Shaping a nanobody against a PilT domain protein

Our target was a PilT domain protein from Virgisporangium ochraceum, with this sequence: MSVLVLDTSAIVAFTQGSVDVGEPIAEVRDSGGTILVPVVCVVEAARTVDAAMLHLLTEHPACELVPLTGNEWPMAATTTLMLGRLDLATSLMAAASRGGFVLTGEPLAYGALGEDVVISLGA

The site lay where a helix met a set of strands, and the nanobody facing it began as: QVQLVESGGGLVQAGGSLRLSCAASGRTSSTNAMGWFRQAPGKEREFVAAIDRIDDSTYYADSVKGRFTISRDNAKNTVYLQMNSLKPEDTAVYYCAAPKKYSRDIDRLEKYAYWGQGTQVTVSS

Structure prediction before any mutation:
């Protein structure tokens, strides 16, 4: 089963109607896979995207919200130190935990930690 | 950027087998697809096989179905093409390729942005 994590940039692109996000989402759904949406990434997207648009995504039955739980703080802290951003850290953690990939519009922000895990929406 | 290196080509008798390998480095992990194409002398480059690493779906040109198998190493950015029951018509330079980003319809030449230098496969009659 396919697992695809939408990071902050992918969430923003989705709310803007991007075809580039829609196609991989459809592929995963058509294969019976799961779309993961990290809560920290939703919170970060809310800085620039209206909450009503985010609700359309987070309430979609194909999407699973992924919280940052209390016992995860050591890994989240370490990964954030390496990446400089908590939202990216939670995306990598969700993909690693579930054996999936991170869909992103900013693959370079993940550096070496994103190798073999990120799938780019575009240049 | 992205570097793709093919290996495993050579000379083989008709009916024989070869296994091609494509080693990928750099940001090749930022795309879902890797594919094999080939170009015979005087002909256009044509699709052979591709694999989508999200769900491990495989795609084959009709001319190679049942004879060629594409696969990947679970732990590495390496893709293989097992070529069985080779025919003189399979003689070509074989290229490994990858798109720049997520792509659908990965049997289409225009989806691919990064290319290896190619490995010669010659099938003698």
């Amino acid at each position: 089963m396919s697992v695809l994590v939408l990071d902050t940039s992918a969430i923003v692109a989705f709310t803007q109607g991007s075809v580039d996000v829609g196609e991989p989402i459809a592929e995963v759904r058509d294969s019976g896979g799961t779309i993961l949406v990290p809560v920290v990434c939703v919170v970060e997207a809310a800085r620039t995207v209206d909450a009503a648009m985010l609700h359309l995504l987070t309430e979609h039955p194909a999407c699973e919200l992924v919280p940052l739980t209390g016992n995860e703080w050591p890994m989240a802290a370490t990964t954030t130190l390496m990446l400089g951003r908590l939202d990216l850290a939670t995306s990598l953690m969700a993909a690693a935990s579930r054996g999936g990939f991170v869909l992103t519009g900013e693959p370079l922000a993940y550096g070496a930690l994103g190798e073999d895990v990120v799938i780019s929406l575009g240049a | 950027q992205v570097q793709l290196v093919e290996s495993g080509g050579g000379l083989v008798q008709a009916g024989g087998s070869l296994r091609l390998s494509c080693a990928a480095s750099g940001r090749t992990s930022s795309t879902n697809a890797m594919g094999w194409f080939r170009q015979a002398p005087g002909k256009e480059r044509e699709f052979v096989a591709a694999i989508d690493r999200i769900d491990d779906s495989t795609y084959y040109a009709d001319s190679v179905k049942g004879r060629f198998t594409i696969s990947r190493d679970n732990a590495k950015n390496t893709v293989y093409l097992q070529m069985n029951s080779l025919k003189p018509e399979d003689t070509a330079v074989y290229y490994c390729a990858a798109p720049k980003k997520y792509s659908r319809d990965i049997d289409r030449l225009e989806k691919y942005a990064y290319w290896g230098q190619g490995t010669q496969v010659t099938v003698s009659s």

We number each chain sequentially, without an antibody scheme. On the target, the helix carried Glu23, Pro24, Glu27 and Val28, the strands supplied Phe101, Val118, Ile119 and Ser120, and a loop added Glu115 and Asp116. Every structure and outcome here was computed, and none was measured.

1. With R53F+K100Y+R104L, the binder was predicted to bind far less strongly than the starting design, our running best. Its Arg53 in CDR2 had leaned on target Phe101 and hydrogen-bonded to the Val118 backbone, while in CDR3, Lys100 had grazed target Ala123 and Arg104 had rested against Glu23. The variant could not be placed reliably, and we could not assign blame to any one change.

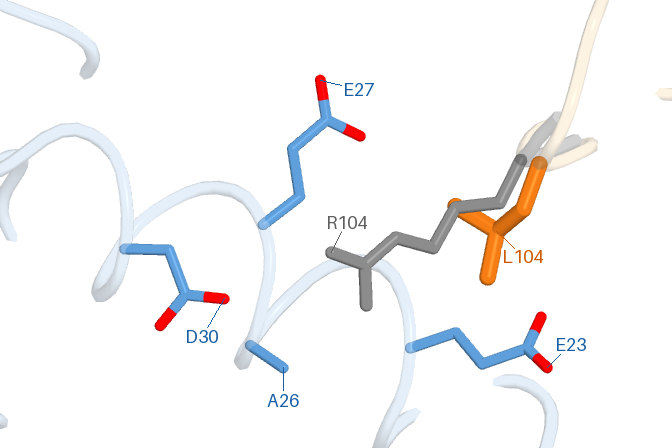
R104L overlaid on the earlier pose, with the old side chain gray, the new one orange, and target Glu23, Ala26, Glu27 and Asp30 blue. Only one of the repeated predictions is pictured each time, with dashes for its possible hydrogen bonds; the text counts only contacts that most of the models share.

2. Following R53K+K101R+Y102R, predicted binding was far worse than for the running best. Besides altering Arg53, this replaced binder Lys101, which lay along target Ser120 to Gly122, and Tyr102, which bridged the target helix and Ile119 and hydrogen-bonded to Glu27. No dependable binding mode emerged. Losing the ring was a plausible cause, though not tested alone.

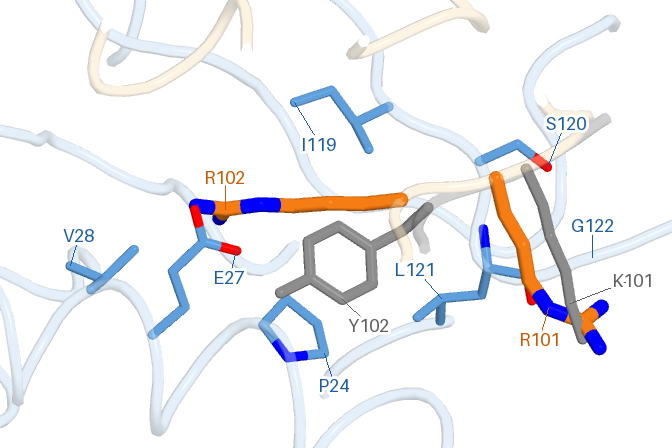
Y102R and K101R overlaid on the earlier pose, near target Pro24, Glu27, Ile119 and Ser120.

3. In silico, the T31E variant's affinity declined steeply relative to the running best. Thr31 in CDR1 had only brushed target Val118, and the new complex was uncertain. Perhaps a longer, negative side chain was unwelcome at this acidic site.

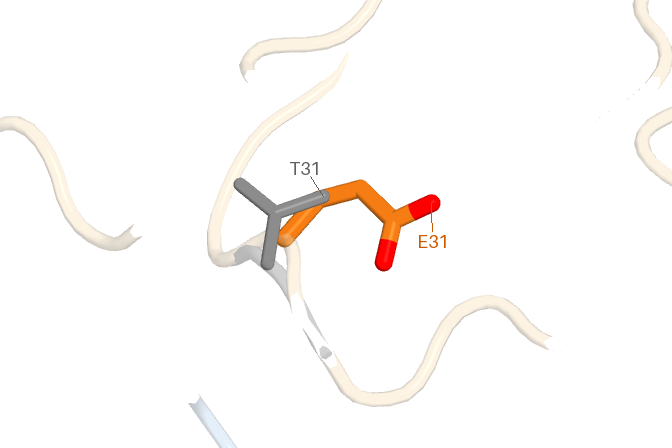
T31E, with no target residue near enough to be drawn.

4. Given R53W, the binder was expected to bind about as strongly as the running best. Tryptophan still lay against target Phe101. The hydrogen bond to the Val118 backbone disappeared, while binder Thr28 gained one to the target's Asp116 backbone, possibly an even trade. Arg53 stayed.

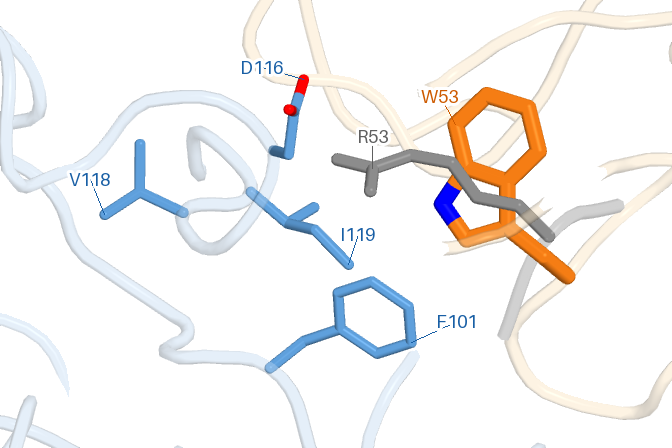
R53W beside target Phe101, Asp116, Val118 and Ile119.

5. After D55R, modelled binding was much worse than for the running best. Asp55 in CDR2 had sat near the like charge of target Glu27, so you might have expected a positive residue to help. Yet the variant found no convincing placement, perhaps because arginine was too bulky here.

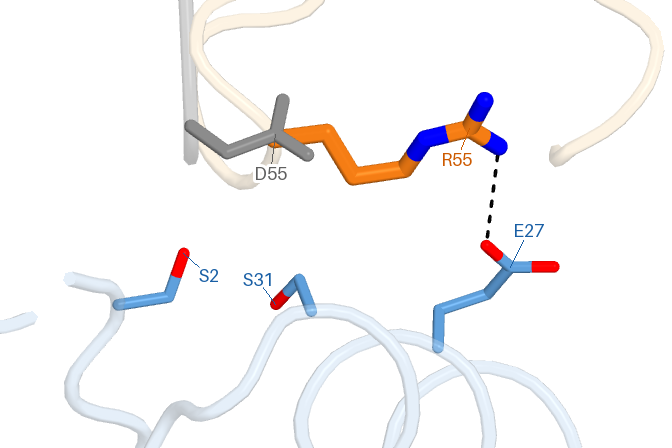
D55R near target Ser2, Glu27 and Ser31.

6. The R104K variant's computed affinity improved over the running best. Binder Arg104 had pressed against target Glu23, whereas lysine kept the positive charge but only skimmed it. That lighter contact did not explain the gain. R104K was carried forward.

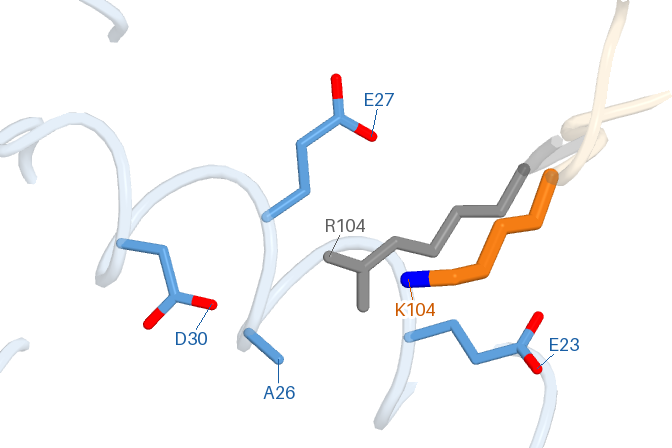
R104K facing target Glu23, Ala26, Glu27 and Asp30.

7. With D55S, the binder was predicted to bind far less strongly than the running best. Serine removed the negative charge near target Glu27 and made glancing contact with Ser2 and Ser31, while binder Ile54 reached target Phe101. Nothing in these contacts accounted for the drop.

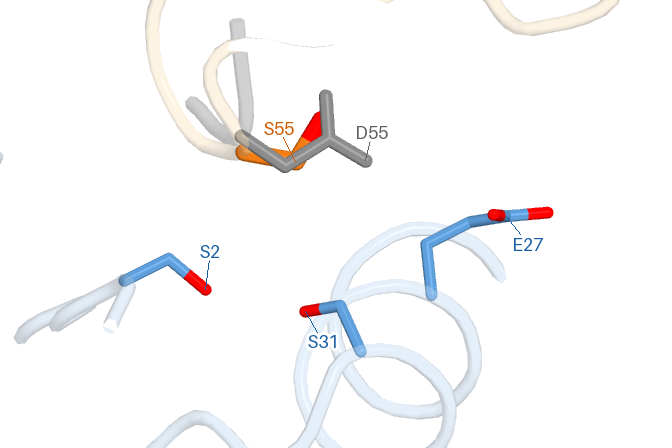
D55S near target Ser2, Glu27 and Ser31.

8. Following S29R+S30N+I54V, predicted binding was worse than for the running best. Binder Arg29 formed salt bridges with target Glu115 and Asp116, Asn30 added a hydrogen bond to the Val118 backbone, and Lys101 paired with target Asp20. But Val54 met target Phe101 in place of Ser2, Glu27 and Ile119, and binder Lys101 and Tyr102 lost packing against Ser120 and Glu23, respectively. The losses may have outweighed the new polar bonds.

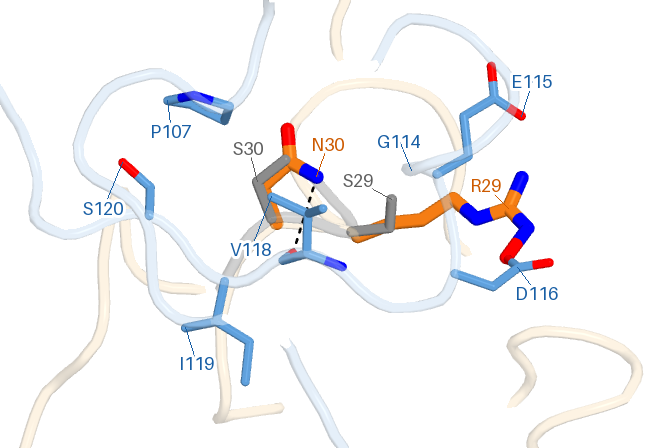
S30N and S29R near target Glu115, Asp116, Val118 and Ser120.

9. In silico, the G26N+S30N+R53G variant's affinity fell far below the running best. Binder Gly26 had just reached target Glu115, Ser30 had paired backbones with Ser120, and Arg53 had covered Phe101. Glycine left no side chain for that last job, a possible cause, but the complex was too uncertain to read.

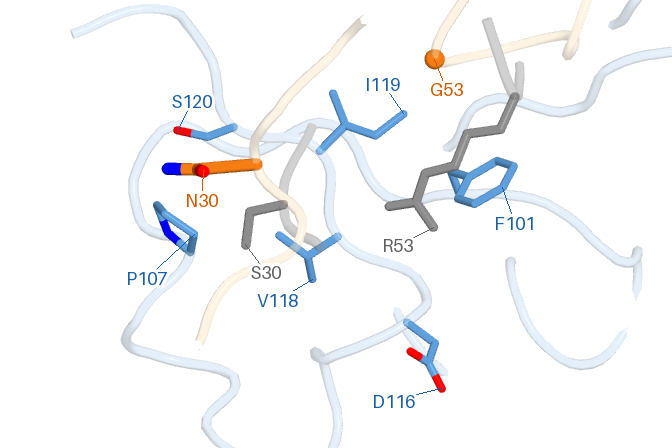
S30N and R53G near target Phe101, Asp116, Val118 and Ser120.

10. Given I54L+K100E+D105G, the binder was expected to bind more strongly than the running best. Leu54 kept isoleucine's contacts with target Ser2, Glu27 and Ile119 and added Phe101. Binder position 100 still only grazed target Ser120, and position 105 still made no lasting contact. A better hydrophobic fit seemed likely, although this trial could not separate the changes. All three were carried forward.

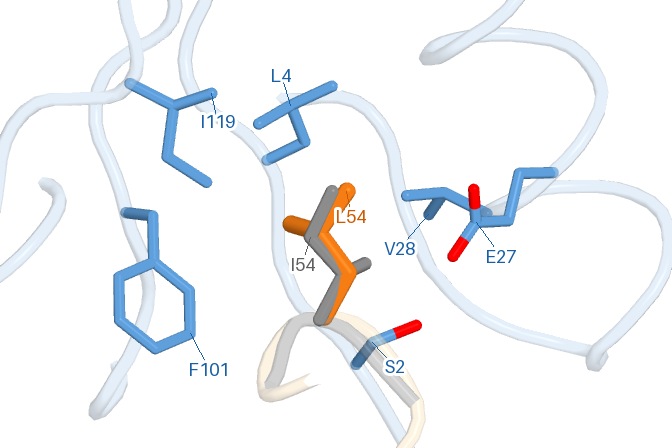
I54L among target Ser2, Glu27, Val28, Phe101 and Ile119.

11. After D55S on this background, modelled binding was better than for the running best. Ser55 now nestled against target Glu27 and hydrogen-bonded to it, replacing a like-charge pairing. Binder Leu54 also reached target Val28, and Ser30 settled against Ser120. The same change had fared badly in trial 7, so its value depended on the intervening changes, perhaps the neighbouring leucine. Ser55 was kept.

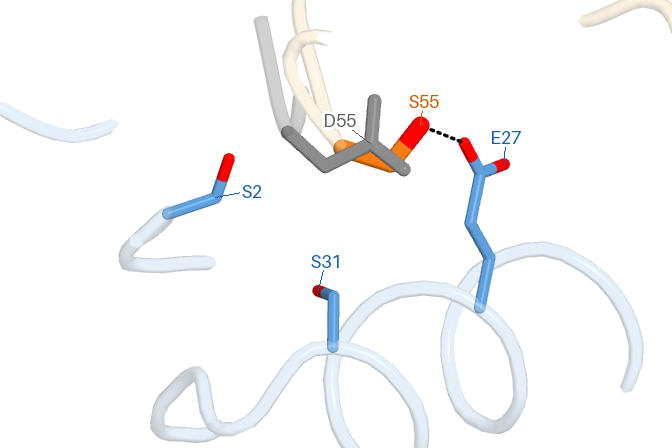
D55S with target Ser2, Glu27 and Ser31.

12. The R27E+L54W+S55P variant's computed affinity declined sharply relative to the running best, and its placement was unreliable. Binder Arg27 had lain against target Glu115, which glutamate might repel. Tryptophan might have overfilled Leu54's space among target Val28, Phe101 and Ile119, and proline lacked the hydroxyl that Ser55 offered Glu27.

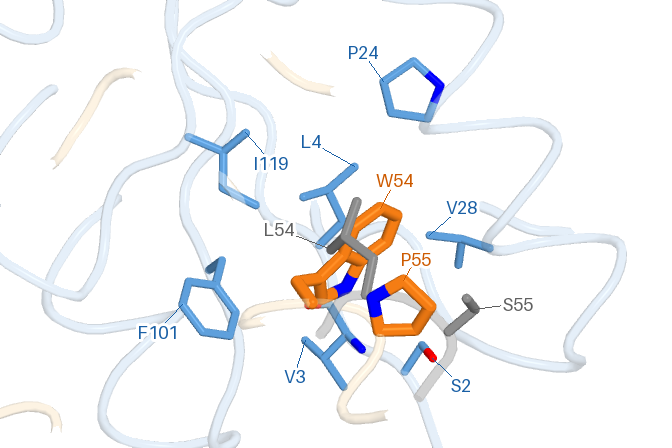
L54W and S55P near target Ser2, Val28, Phe101 and Ile119.

13. With R27Y+R53F+L54Q, the binder was predicted to bind far less strongly than the running best. It gave up the arginines that met target Glu115, Phe101 and the Asp116 backbone, and it put a polar amide in leucine's hydrophobic seat. Any of these could have mattered, since no trustworthy complex emerged.

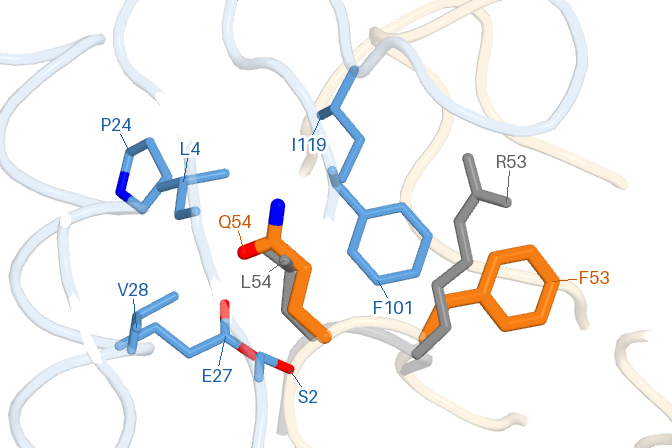
L54Q and R53F overlaid on the earlier pose, near target Val28, Phe101 and Ile119.

14. Following L54R, predicted binding was far worse than for the running best, with no reliable orientation on the target. Here binder position 54 changed alone. Its partners, target Val28, Phe101 and Ile119, were nonpolar, and burying a long, charged side chain among them was probably costly.

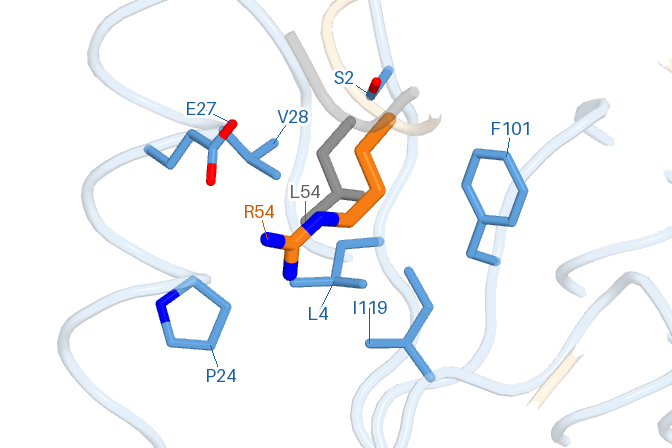
L54R among target Leu4, Val28, Phe101 and Ile119.

15. In silico, the D52N variant's affinity declined relative to the running best. Binder Asn52 replaced a like-charge approach to target Glu27 with a hydrogen bond, which looked attractive locally. However, neighbouring Arg53 lost its bond to the target's Asp116 backbone, so the aspartate may have helped arrange CDR2.

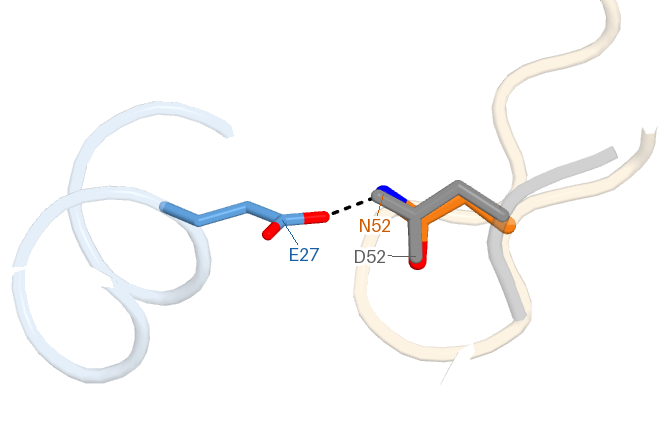
D52N beside target Glu27.

16. Given T31S+N32S+K101R, the binder was expected to bind much less strongly than the running best. Ser31 stayed marginal, while binder Ser32, Asp52 and Leu54 gained packing against target Ile119, Glu27 and Pro24, respectively. But binder positions 30 and 101 lost packing against target Ser120, and Thr28 and Arg53 lost their bonds to the Asp116 backbone. That grip apparently mattered more.

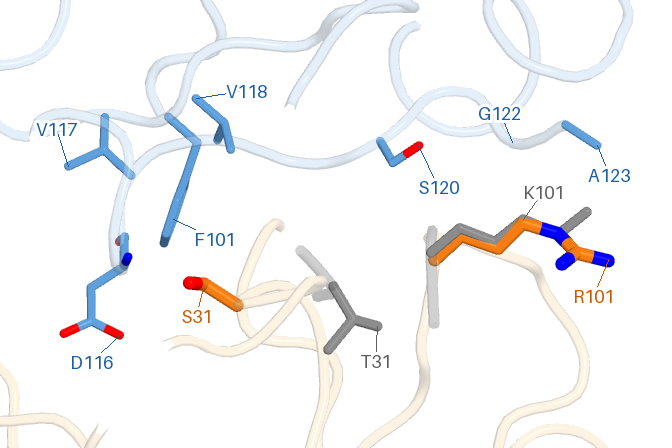
K101R and T31S near target Asp116, Val118, Ser120 and Gly122.

17. After L54I, modelled binding was far worse than for the running best. Isoleucine still met target Ser2, Phe101 and Ile119 but missed Val28. Binder Ser30 slipped off target Val118, and Arg53 and Tyr102 lost hydrogen bonds to Asp116 and Glu27, respectively. This reversal isolated leucine's value on this background. Since the residues are isomers, branching rather than size likely made the difference.

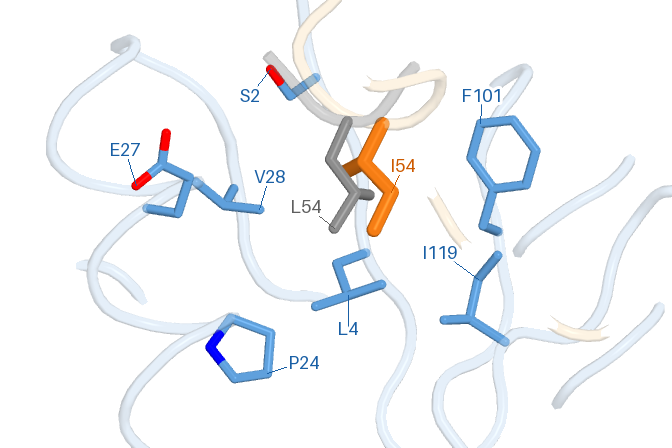
L54I among target Ser2, Val28, Phe101 and Ile119.

18. The K101R variant's computed affinity declined relative to the running best. Arginine kept lysine's contacts with target Ser120 and Gly122 and added Leu121. Over in CDR1, however, Thr28 lost its bond to the target's Asp116 backbone, and Ser30 lost packing against Val118 and Ser120. A local gain seemed to have cost more elsewhere.

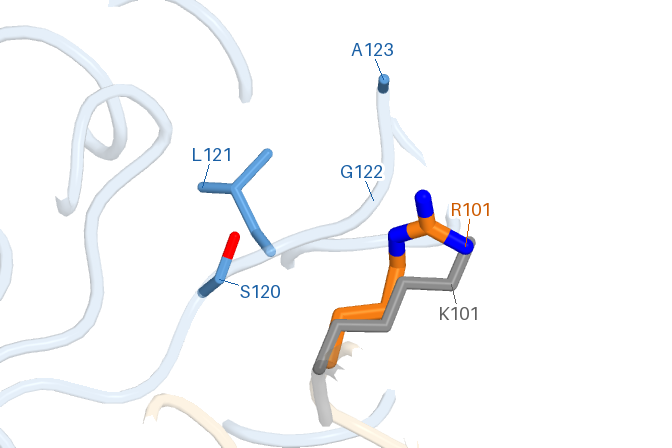
K101R along target Ser120, Leu121, Gly122 and Ala123.

The overall best came from trial 11 and was predicted to bind far better than the start, with a confidently modelled interface. It carried I54L+D55S+K100E+R104K+D105G: QVQLVESGGGLVQAGGSLRLSCAASGRTSSTNAMGWFRQAPGKEREFVAAIDRLSDSTYYADSVKGRFTISRDNAKNTVYLQMNSLKPEDTAVYYCAAPEKYSKGIDRLEKYAYWGQGTQVTVSS

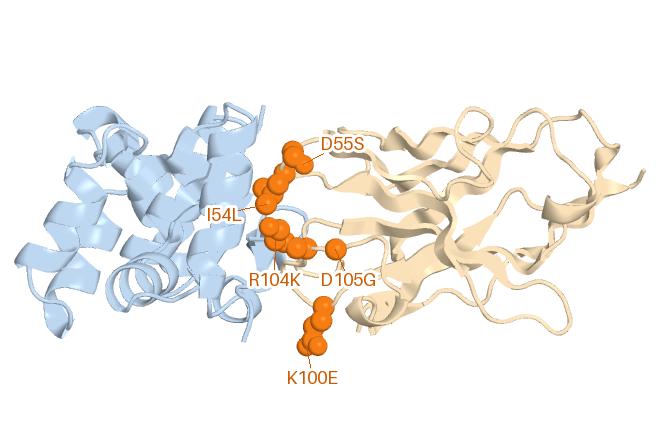
The final complex, with the target pale blue, the binder pale orange, and side chains that differ from the start as orange spheres.

So what did this target want? The predictions favored leucine at binder position 54, fitted among target Val28, Phe101 and Ile119. Next door they favored a small hydrogen-bonding serine at 55 facing Glu27, but only once I54L+K100E+D105G was present. Position 53 accepted a large side chain, arginine or tryptophan, against Phe101. Aspartate was preferred to asparagine at 52, and lysine to arginine at 101 and 104. Binder Ser30 and Tyr102 paired backbones with target Ser120, the tyrosine also reaching the helix, while Thr28, Arg53 and framework Asn77 held target Asp116.

The predictions disfavored arginine at 54 or 55, glutamate at 31, and a return to isoleucine at 54. They also argued against adding an appealing local contact at the expense of the binder's hold on the target from Asp116 to Ser120.